The target is an HPt domain-containing protein from Kiritimatiellales.

Target sequence: MSDGGNPREWIAEYIPDLEQRMNAFAVEAMEMDEELKEAFCSELALQSGELEAGLRDNDHERIRRAAHSIKGMGGTIGLPEISVLAEEIGSCVKEGREERCAELARAFIQWSRNYTGQGS

Starting nanobody, numbered sequentially along the chain: DVQLVESGGGVVQPGGSLRLSCVASGYTFDFTLLGWYRQAPGKEREKVAHILPNGSLSYADSAKGRFTISRDESKNTVYLQMNSLRPEDTAAYYCRAFNLLSGADYWGQGTLVTVSS

Structure prediction before any mutation:
Amino acid sequence: MSDGGNPREWIAEYIPDLEQRMNAFAVEAMEMDEELKEAFCSELALQSGELEAGLRDNDHERIRRAAHSIKGMGGTIGLPEISVLAEEIGSCVKEGREERCAELARAFIQWSRNYTGQGS
Amino acid sequence: DVQLVESGGGVVQPGGSLRLSCVASGYTFDFTLLGWYRQAPGKEREKVAHILPNGSLSYADSAKGRFTISRDESKNTVYLQMNSLRPEDTAAYYCRAFNLLSGADYWGQGTLVTVSS
């Protein structure tokens, strides 16, 4: 469960049907100029902070909004597995599955620190 | 259907000022990278300034201290205030809006800025 590994590999350990669910977010590869890379890294870091604060404050709406934004960005940056992870976080908070929500959100937060730190 | 329309270009003397505007229709600037780019004759298009979705501003080295990017959400408009203009600022200036959630990438048609005596 390495935070520095391929996100598909560790996300599959949490979400066994990951490969099937990724089809909803698969998009053709996009060429990313430096401005777009900066924007995505900045926004992912911001939303990771929103997710962390939502967990800390038990703020379900804050978690839901962050998950929605992350879901939109995952496929756009060529990581549909991140969109699946975010979709599951959103479902867990809506369904009151608080332990699973926190588990998935913390895993995302840990991954995003390496991803945005390497991209910025 | 989304449109970005730039205005405010023109001919000014060195040391002068111009304010460019870019008005969006059919689009709201949520989760959007907003930017100004320019392309001088015979050169590649280059970044001038950005507003990131979180409100953070970024400027090319050539623009720092002279140009200011800003936005007015109530008018769905992004601005570029250009002061202390130099002949090397002569270019076509383009507005860009990129939606981070959908990947939609919109560009205006451009407005020409000429800095010459």

All structures and outcomes here are computed predictions, and none has been checked by experiment.

## Candidate 1: positions 32 and 53

What happens with T to A at position 32 in the binder's CDR1 and P to R at position 53 in CDR2? Predicted affinity rises, and this becomes the working design. P53 only grazed the target's E43, whereas R53 lies against it and forms a salt bridge. A32 lightly touches target A39 and E43, where T32 had no lasting contact. The new charge pair is a plausible cause, though this candidate cannot separate the edits.

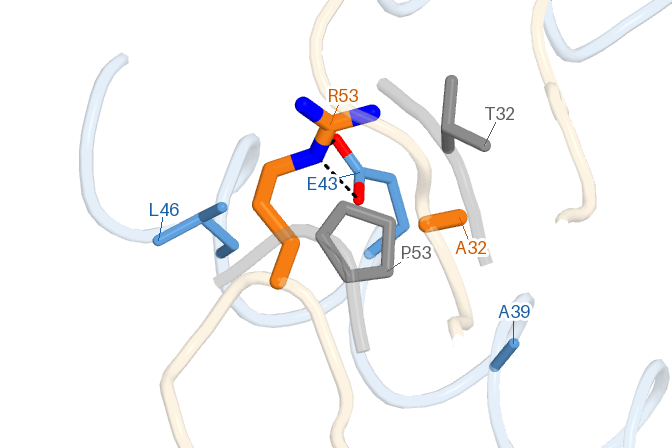
T to A at position 32 and P to R at position 53, with old side chains gray, new ones orange, and target A39, E43 and L46 blue. The close-ups each come from a single predicted structure, whose polar contacts are dashed; only those that persist from model to model count as bonds in the text.

## Candidate 2: position 100

How does L to N at position 100, in CDR3, fare? It ranks about level, so L100 stays. N100 rests against target F40, E43 and M73 as leucine did, but loses the backbone hydrogen bond to target T76. This partly hydrophobic patch appears to tolerate a polar residue of similar size.

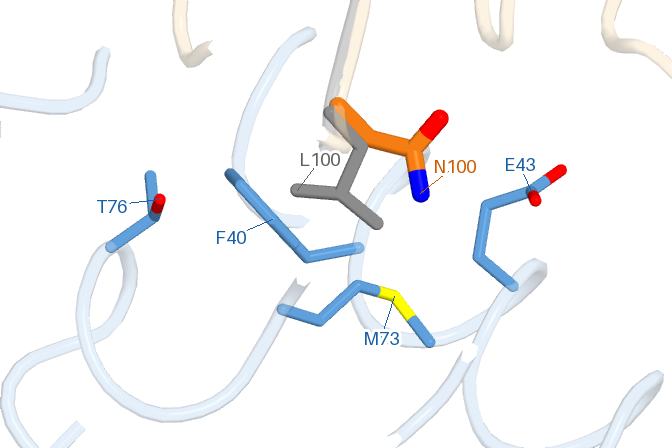
L to N at position 100, with target F40, E43, M73 and T76.

## Candidate 3: position 105

What does D to G at position 105, in CDR3, do? It is expected to hurt and is dropped. D105 only brushed target L36, and glycine loses even that. The binder's L100 also gives up its backbone hydrogen bond to target T76. Glycine's flexibility may loosen the loop.

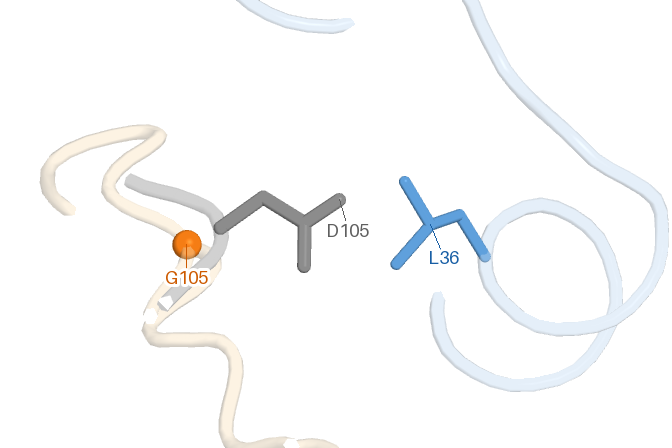
D to G at position 105, with target L36.

## Candidate 4: position 96

What follows from R to G at position 96, at the base of CDR3? Predicted affinity falls sharply, so R96 stays. Arginine formed salt bridges with target D33 and E35 and leaned on L36, and glycine does none of this. The binder's Y37 and H50 gain hydrogen bonds to E35, but these seem a poor substitute for a positive charge beside acidic residues.

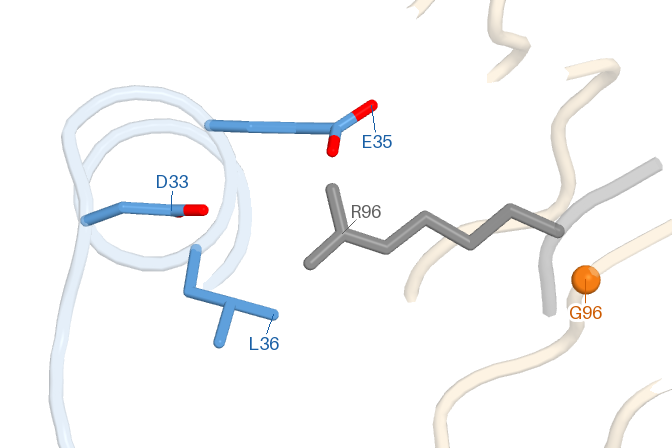
R to G at position 96, with target D33, E35 and L36.

## Candidate 5: positions 96 and 100

What about R to D at position 96 with L to Y at position 100? The pair ranks far lower and is discarded. The binder cannot be placed reliably, so its new contacts are unknown. Aspartate would bring negative charge toward target D33 and E35, and tyrosine would add bulk by F40 and M73. Since removing R96 was already costly, the charge reversal is a likely contributor.

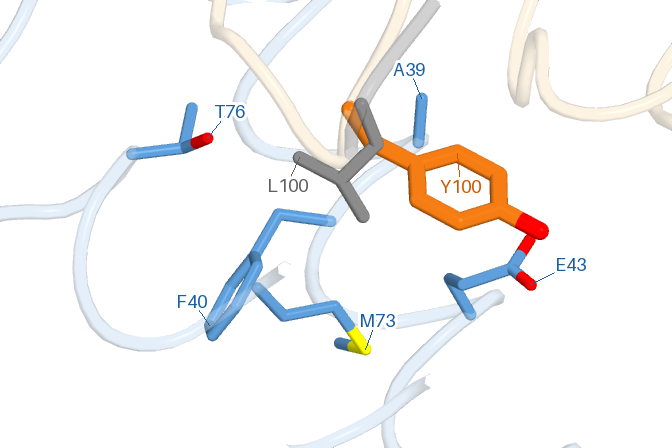
L to Y at position 100, laid onto the earlier design's pose, with target A39, F40, E43, M73 and T76.

## Candidate 6: positions 100 and 105

How do L to I at position 100 and D to A at position 105 compare with the working design? The ranking is essentially unchanged, and neither is adopted. I100 still meets target F40, E43 and M73, without the backbone bond to T76. A105 sits more firmly against target L36 than aspartate did, while the binder's R96 loses its bridge to E35. Gains and losses may cancel.

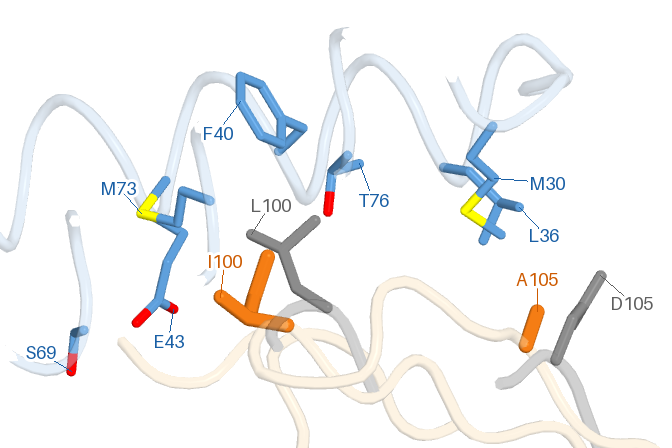
L to I at position 100 and D to A at position 105, with target residues including L36, F40, E43 and M73.

## Candidate 7: position 33

What is the effect of N in place of L at position 33, in the binder's CDR1? The candidate underperforms in silico and is set aside. L33 lay against target E35 and A39, while N33 merely skims A39. The binder's R96 also loses its hold on E35 and L36. Leucine's nonpolar side chain probably fits this helix face better and may support its neighbours.

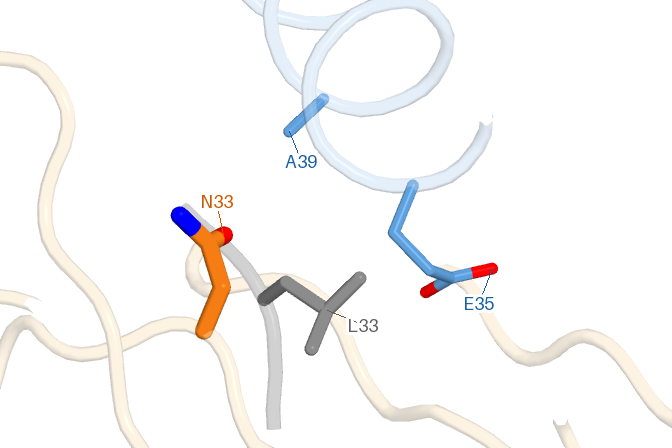
L to N at position 33, with target E35 and A39.

## Candidate 8: position 100

How does L to P at position 100 turn out? It is predicted to bind better and becomes the working design. P100 keeps leucine's contacts with target F40, E43 and M73, along with the backbone hydrogen bond to T76. The binder's A32 and F98 also settle against target A39. Proline restricts the backbone, so it may hold CDR3 in a shape that suits this surface.

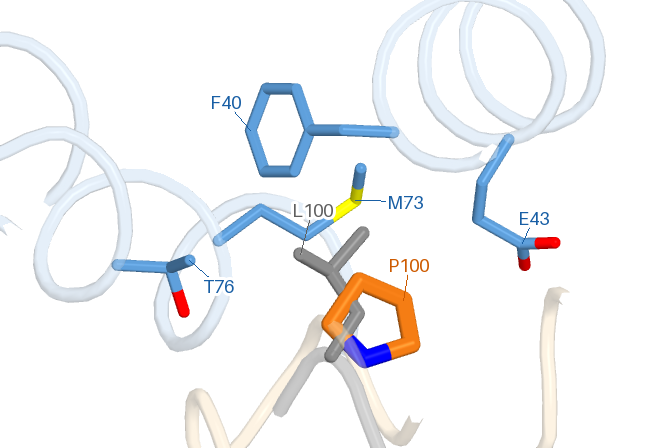
L to P at position 100, with target F40, E43, M73 and T76.

## Candidate 9: position 33

What comes of L to W at position 33? Predicted affinity drops steeply, and L33 is retained. W33 touches the same target residues, E35 and A39, and the binder's A32 comes away from A39. That small difference does not explain so large a fall, though the bulky ring may be hard to accommodate against the helix.

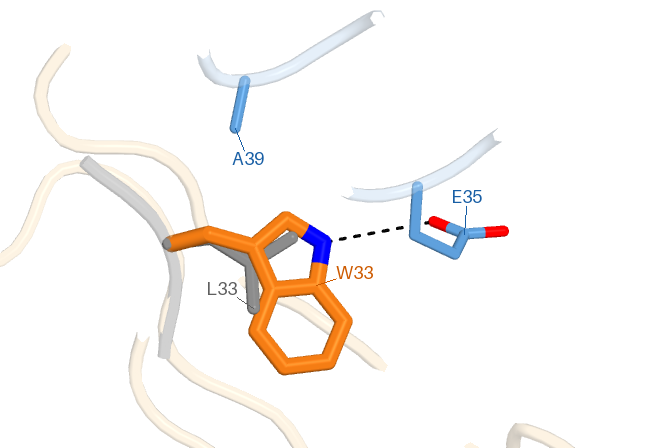
L to W at position 33, with target E35 and A39.

## Candidate 10: position 102

Does S to A at position 102, in CDR3, make a difference? It outperforms the working design in silico and takes its place. Serine and alanine both make only glancing contact with target T76, and no other contact changes. The contacts leave this gain unexplained.

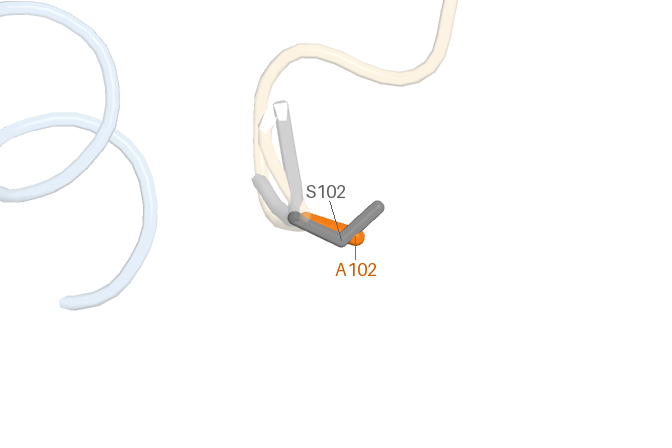
S to A at position 102, with no target residue close enough to be drawn.

## Candidate 11: positions 98 and 101

What happens in CDR3 with F to L at position 98 and L to M at position 101? The candidate ranks lower and is not kept. F98 spanned target M30, L36, A39 and F40, whereas L98 reaches only E35 and L36. M101 preserves leucine's contacts with target S69 and M73. Reduced hydrophobic coverage at 98 is the likelier cause, but neither edit is tested alone.

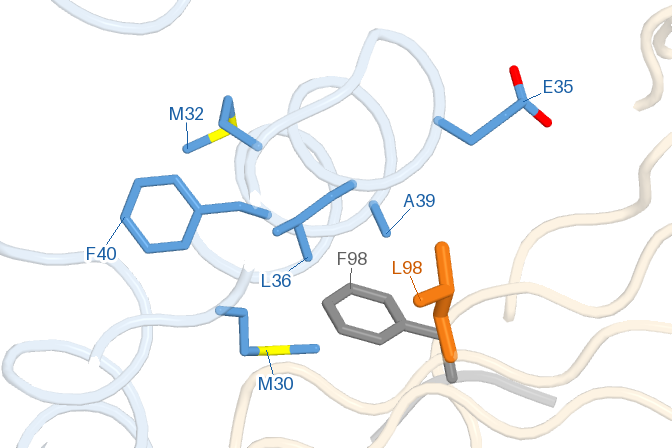
F to L at position 98, with target M30, M32, E35, L36, A39 and F40.

## Candidate 12: positions 33 and 52

How does the binder respond to L to R at position 33 and L to E at position 52, in CDR2? It is predicted to bind far worse, so both leucines stay. R33 keeps contact with target A39 and gains a salt bridge and a hydrogen bond to E35. But E52 abandons leucine's contacts with target E38 and A39 and only brushes S42, while the binder's N54 loses S42 and L46. Repulsion between E52 and the acidic helix could contribute, as could bulk at 33.

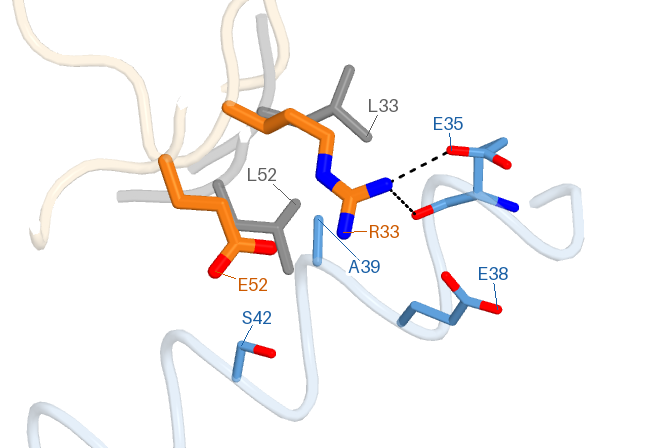
L to R at position 33 and L to E at position 52, with target E35, E38, A39 and S42.

## Candidate 13: position 98

What does F to W at position 98 bring? Predicted affinity falls, and F98 remains. W98 keeps all of phenylalanine's partners and adds target M32 and T76. However, the binder's G103 loses its backbone hydrogen bond to T76, D105 leaves L36, and N54 leaves L46. The larger ring seems to extend its reach at the expense of the surrounding fit.

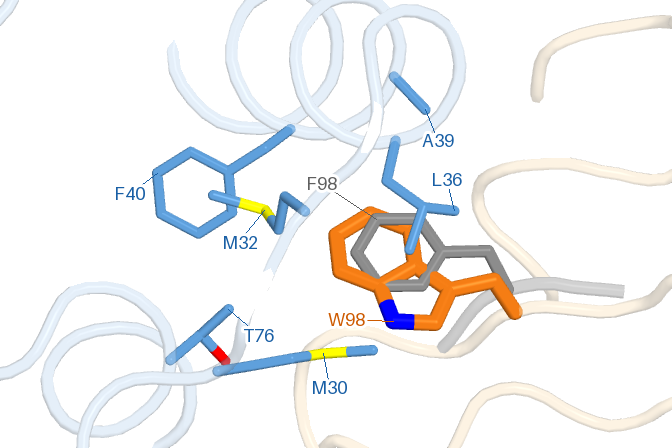
F to W at position 98, with target M30, M32, L36, A39, F40 and T76.

## Candidate 14: positions 32 and 96

Where do A to F at position 32 and R to H at position 96 lead? The candidate ranks much lower and is dropped. No trustworthy binding arrangement emerges. A32 sat against target E43, where a phenyl ring might crowd the interface. Histidine is shorter than arginine and mostly uncharged, so it is unlikely to preserve the bridge to target D33. Either edit could be responsible.

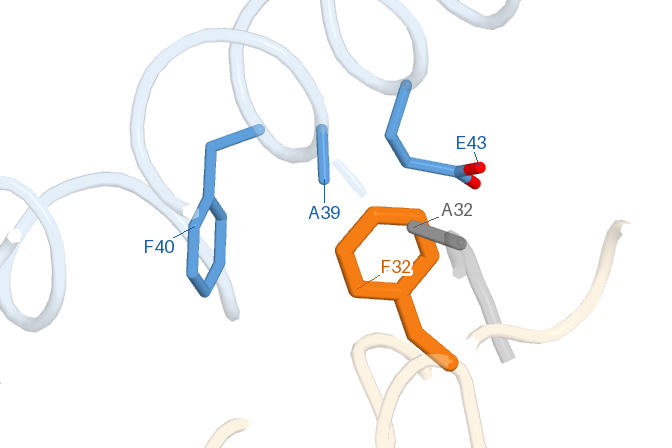
A to F at position 32, with target A39, F40 and E43.

## Candidate 15: position 100

How does P to F at position 100 perform? It is expected to hurt binding, so proline stays. F100 retains proline's contacts and also reaches target A39 and I77, but the binder's F98 loses A39 and F40. The new ring may compete with F98 for space, which would fit the tolerance for smaller residues here.

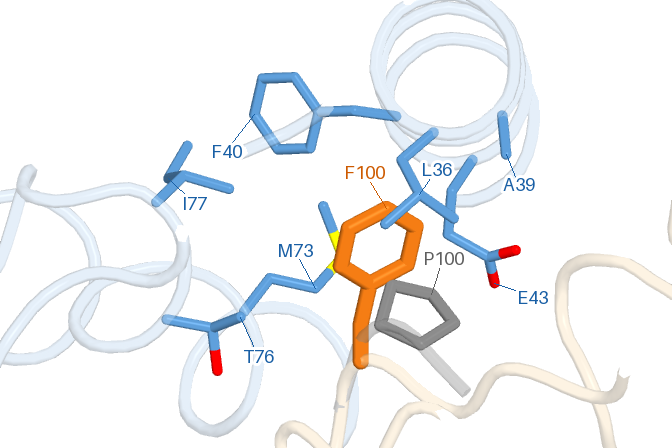
P to F at position 100, with target residues including A39, F40, E43, M73 and I77.

## Candidate 16: positions 98 and 101

What results from F to R at position 98 with L to F at position 101? The pair underperforms badly in silico and is discarded. R98 bridges to target D33 and E35 and keeps L36, but gives up M30, A39 and F40. Meanwhile the binder's R96 loses D33 and L36. F101 shifts from target S69 toward F40 and E43, keeping M73. The new arginine apparently displaces an existing salt bridge while sacrificing hydrophobic contact, though the blame cannot be divided between the edits.

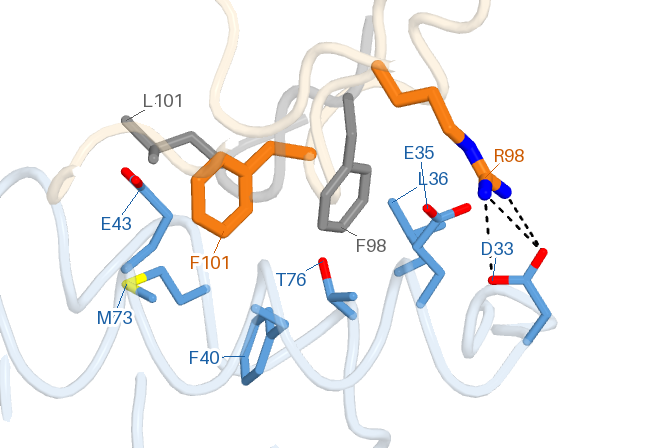
F to R at position 98 and L to F at position 101, with target residues including D33, E35, L36, F40 and M73.

## Candidate 17: position 54

What changes with N to D at position 54, in CDR2? Predicted affinity holds about steady, and N54 is retained. D54 still touches target L46 but loses the hydrogen bond to S42, and the binder's R53 keeps its salt bridge while lying less closely against E43 and L46. The S42 bond appears dispensable.

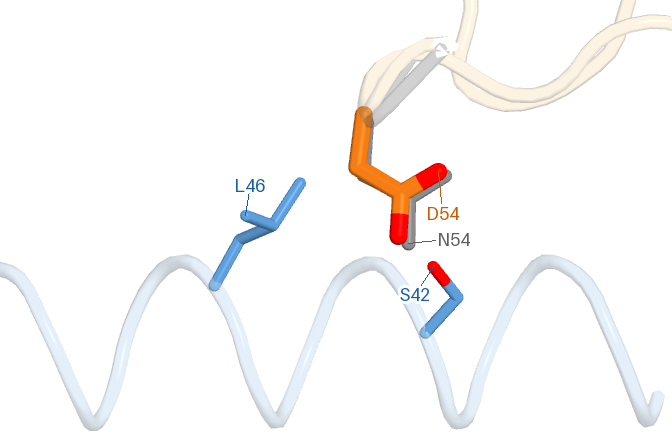
N to D at position 54, with target S42 and L46.

## Candidate 18: position 53

What if R to P at position 53 restores the starting residue? The candidate is predicted to bind much worse, so R53 stays. The binder no longer finds a dependable position on the target. Proline cannot provide arginine's salt bridge to target E43 and has less reach toward L46. This isolated reversal supports the importance of R53 in the working design.

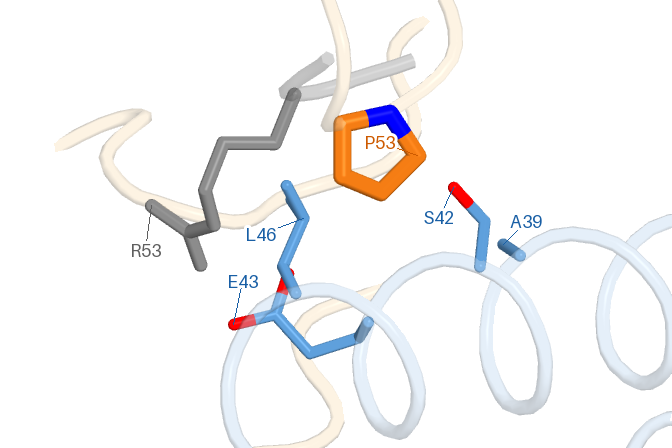
R to P at position 53, laid onto the earlier design's pose, with target A39, S42, E43 and L46.

## Candidate 19: position 53

And how does R to K at position 53 fare? It ranks about the same, leaving the working design unchanged. K53 reproduces both the salt bridge to target E43 and the close contact with E43 and L46. A long, positively charged side chain seems to be what matters.

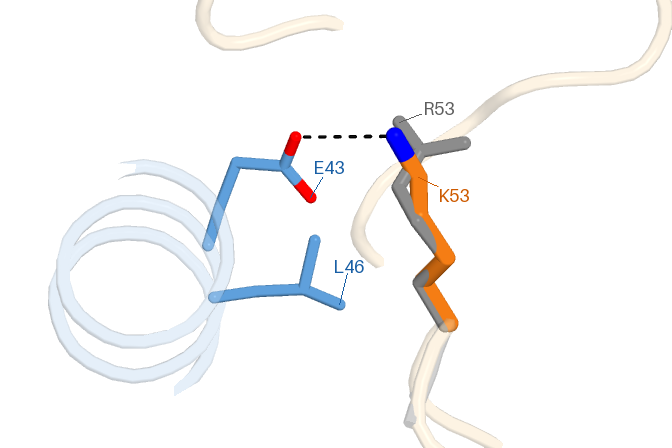
R to K at position 53, with target E43 and L46.

## What this target wants

The best design overall is candidate 10, which carries T to A at position 32, P to R at position 53, L to P at position 100 and S to A at position 102. It ranks far above the start, and its interface is predicted with confidence.

Final sequence: DVQLVESGGGVVQPGGSLRLSCVASGYTFDFALLGWYRQAPGKEREKVAHILRNGSLSYADSAKGRFTISRDESKNTVYLQMNSLRPEDTAAYYCRAFNPLAGADYWGQGTLVTVSS

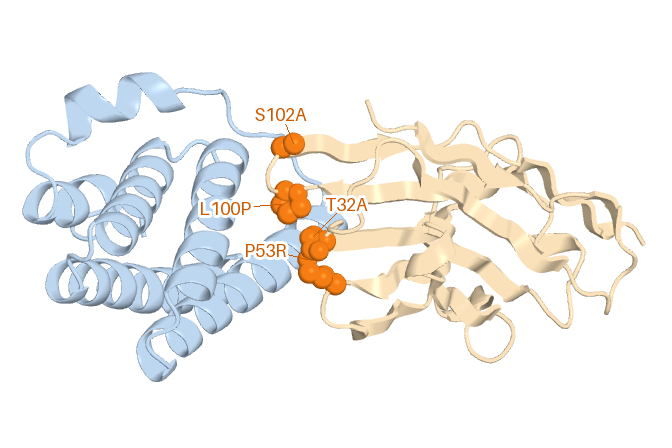
The whole final complex, with the target pale blue, the binder pale orange, and side chains that differ from the start as orange spheres.

The predictions favor positive charge at particular binder positions: R96 facing target D33, and R or K at 53 facing E43. Between these anchors they favor well-fitted nonpolar side chains. F98 covers target M30, L36, A39 and F40, while L33 and L52 lie along the helix around A39. P100 meets target F40, E43 and M73, and L101 meets S69 and M73, with the CDR3 backbone hydrogen-bonding to T76. Alanine is favored at 102 for reasons the contacts do not reveal, and position 54 accepts N or D.

The predictions argue against removing either anchor, against larger aromatic residues at 33, 98 or 100, and against asparagine at 33 or glycine at 105. Candidates that trade the nonpolar residues at 33, 52 or 98 for charged ones also rank far lower, even when new salt bridges form. On this target, an added contact is expected to help only if the surrounding fit survives.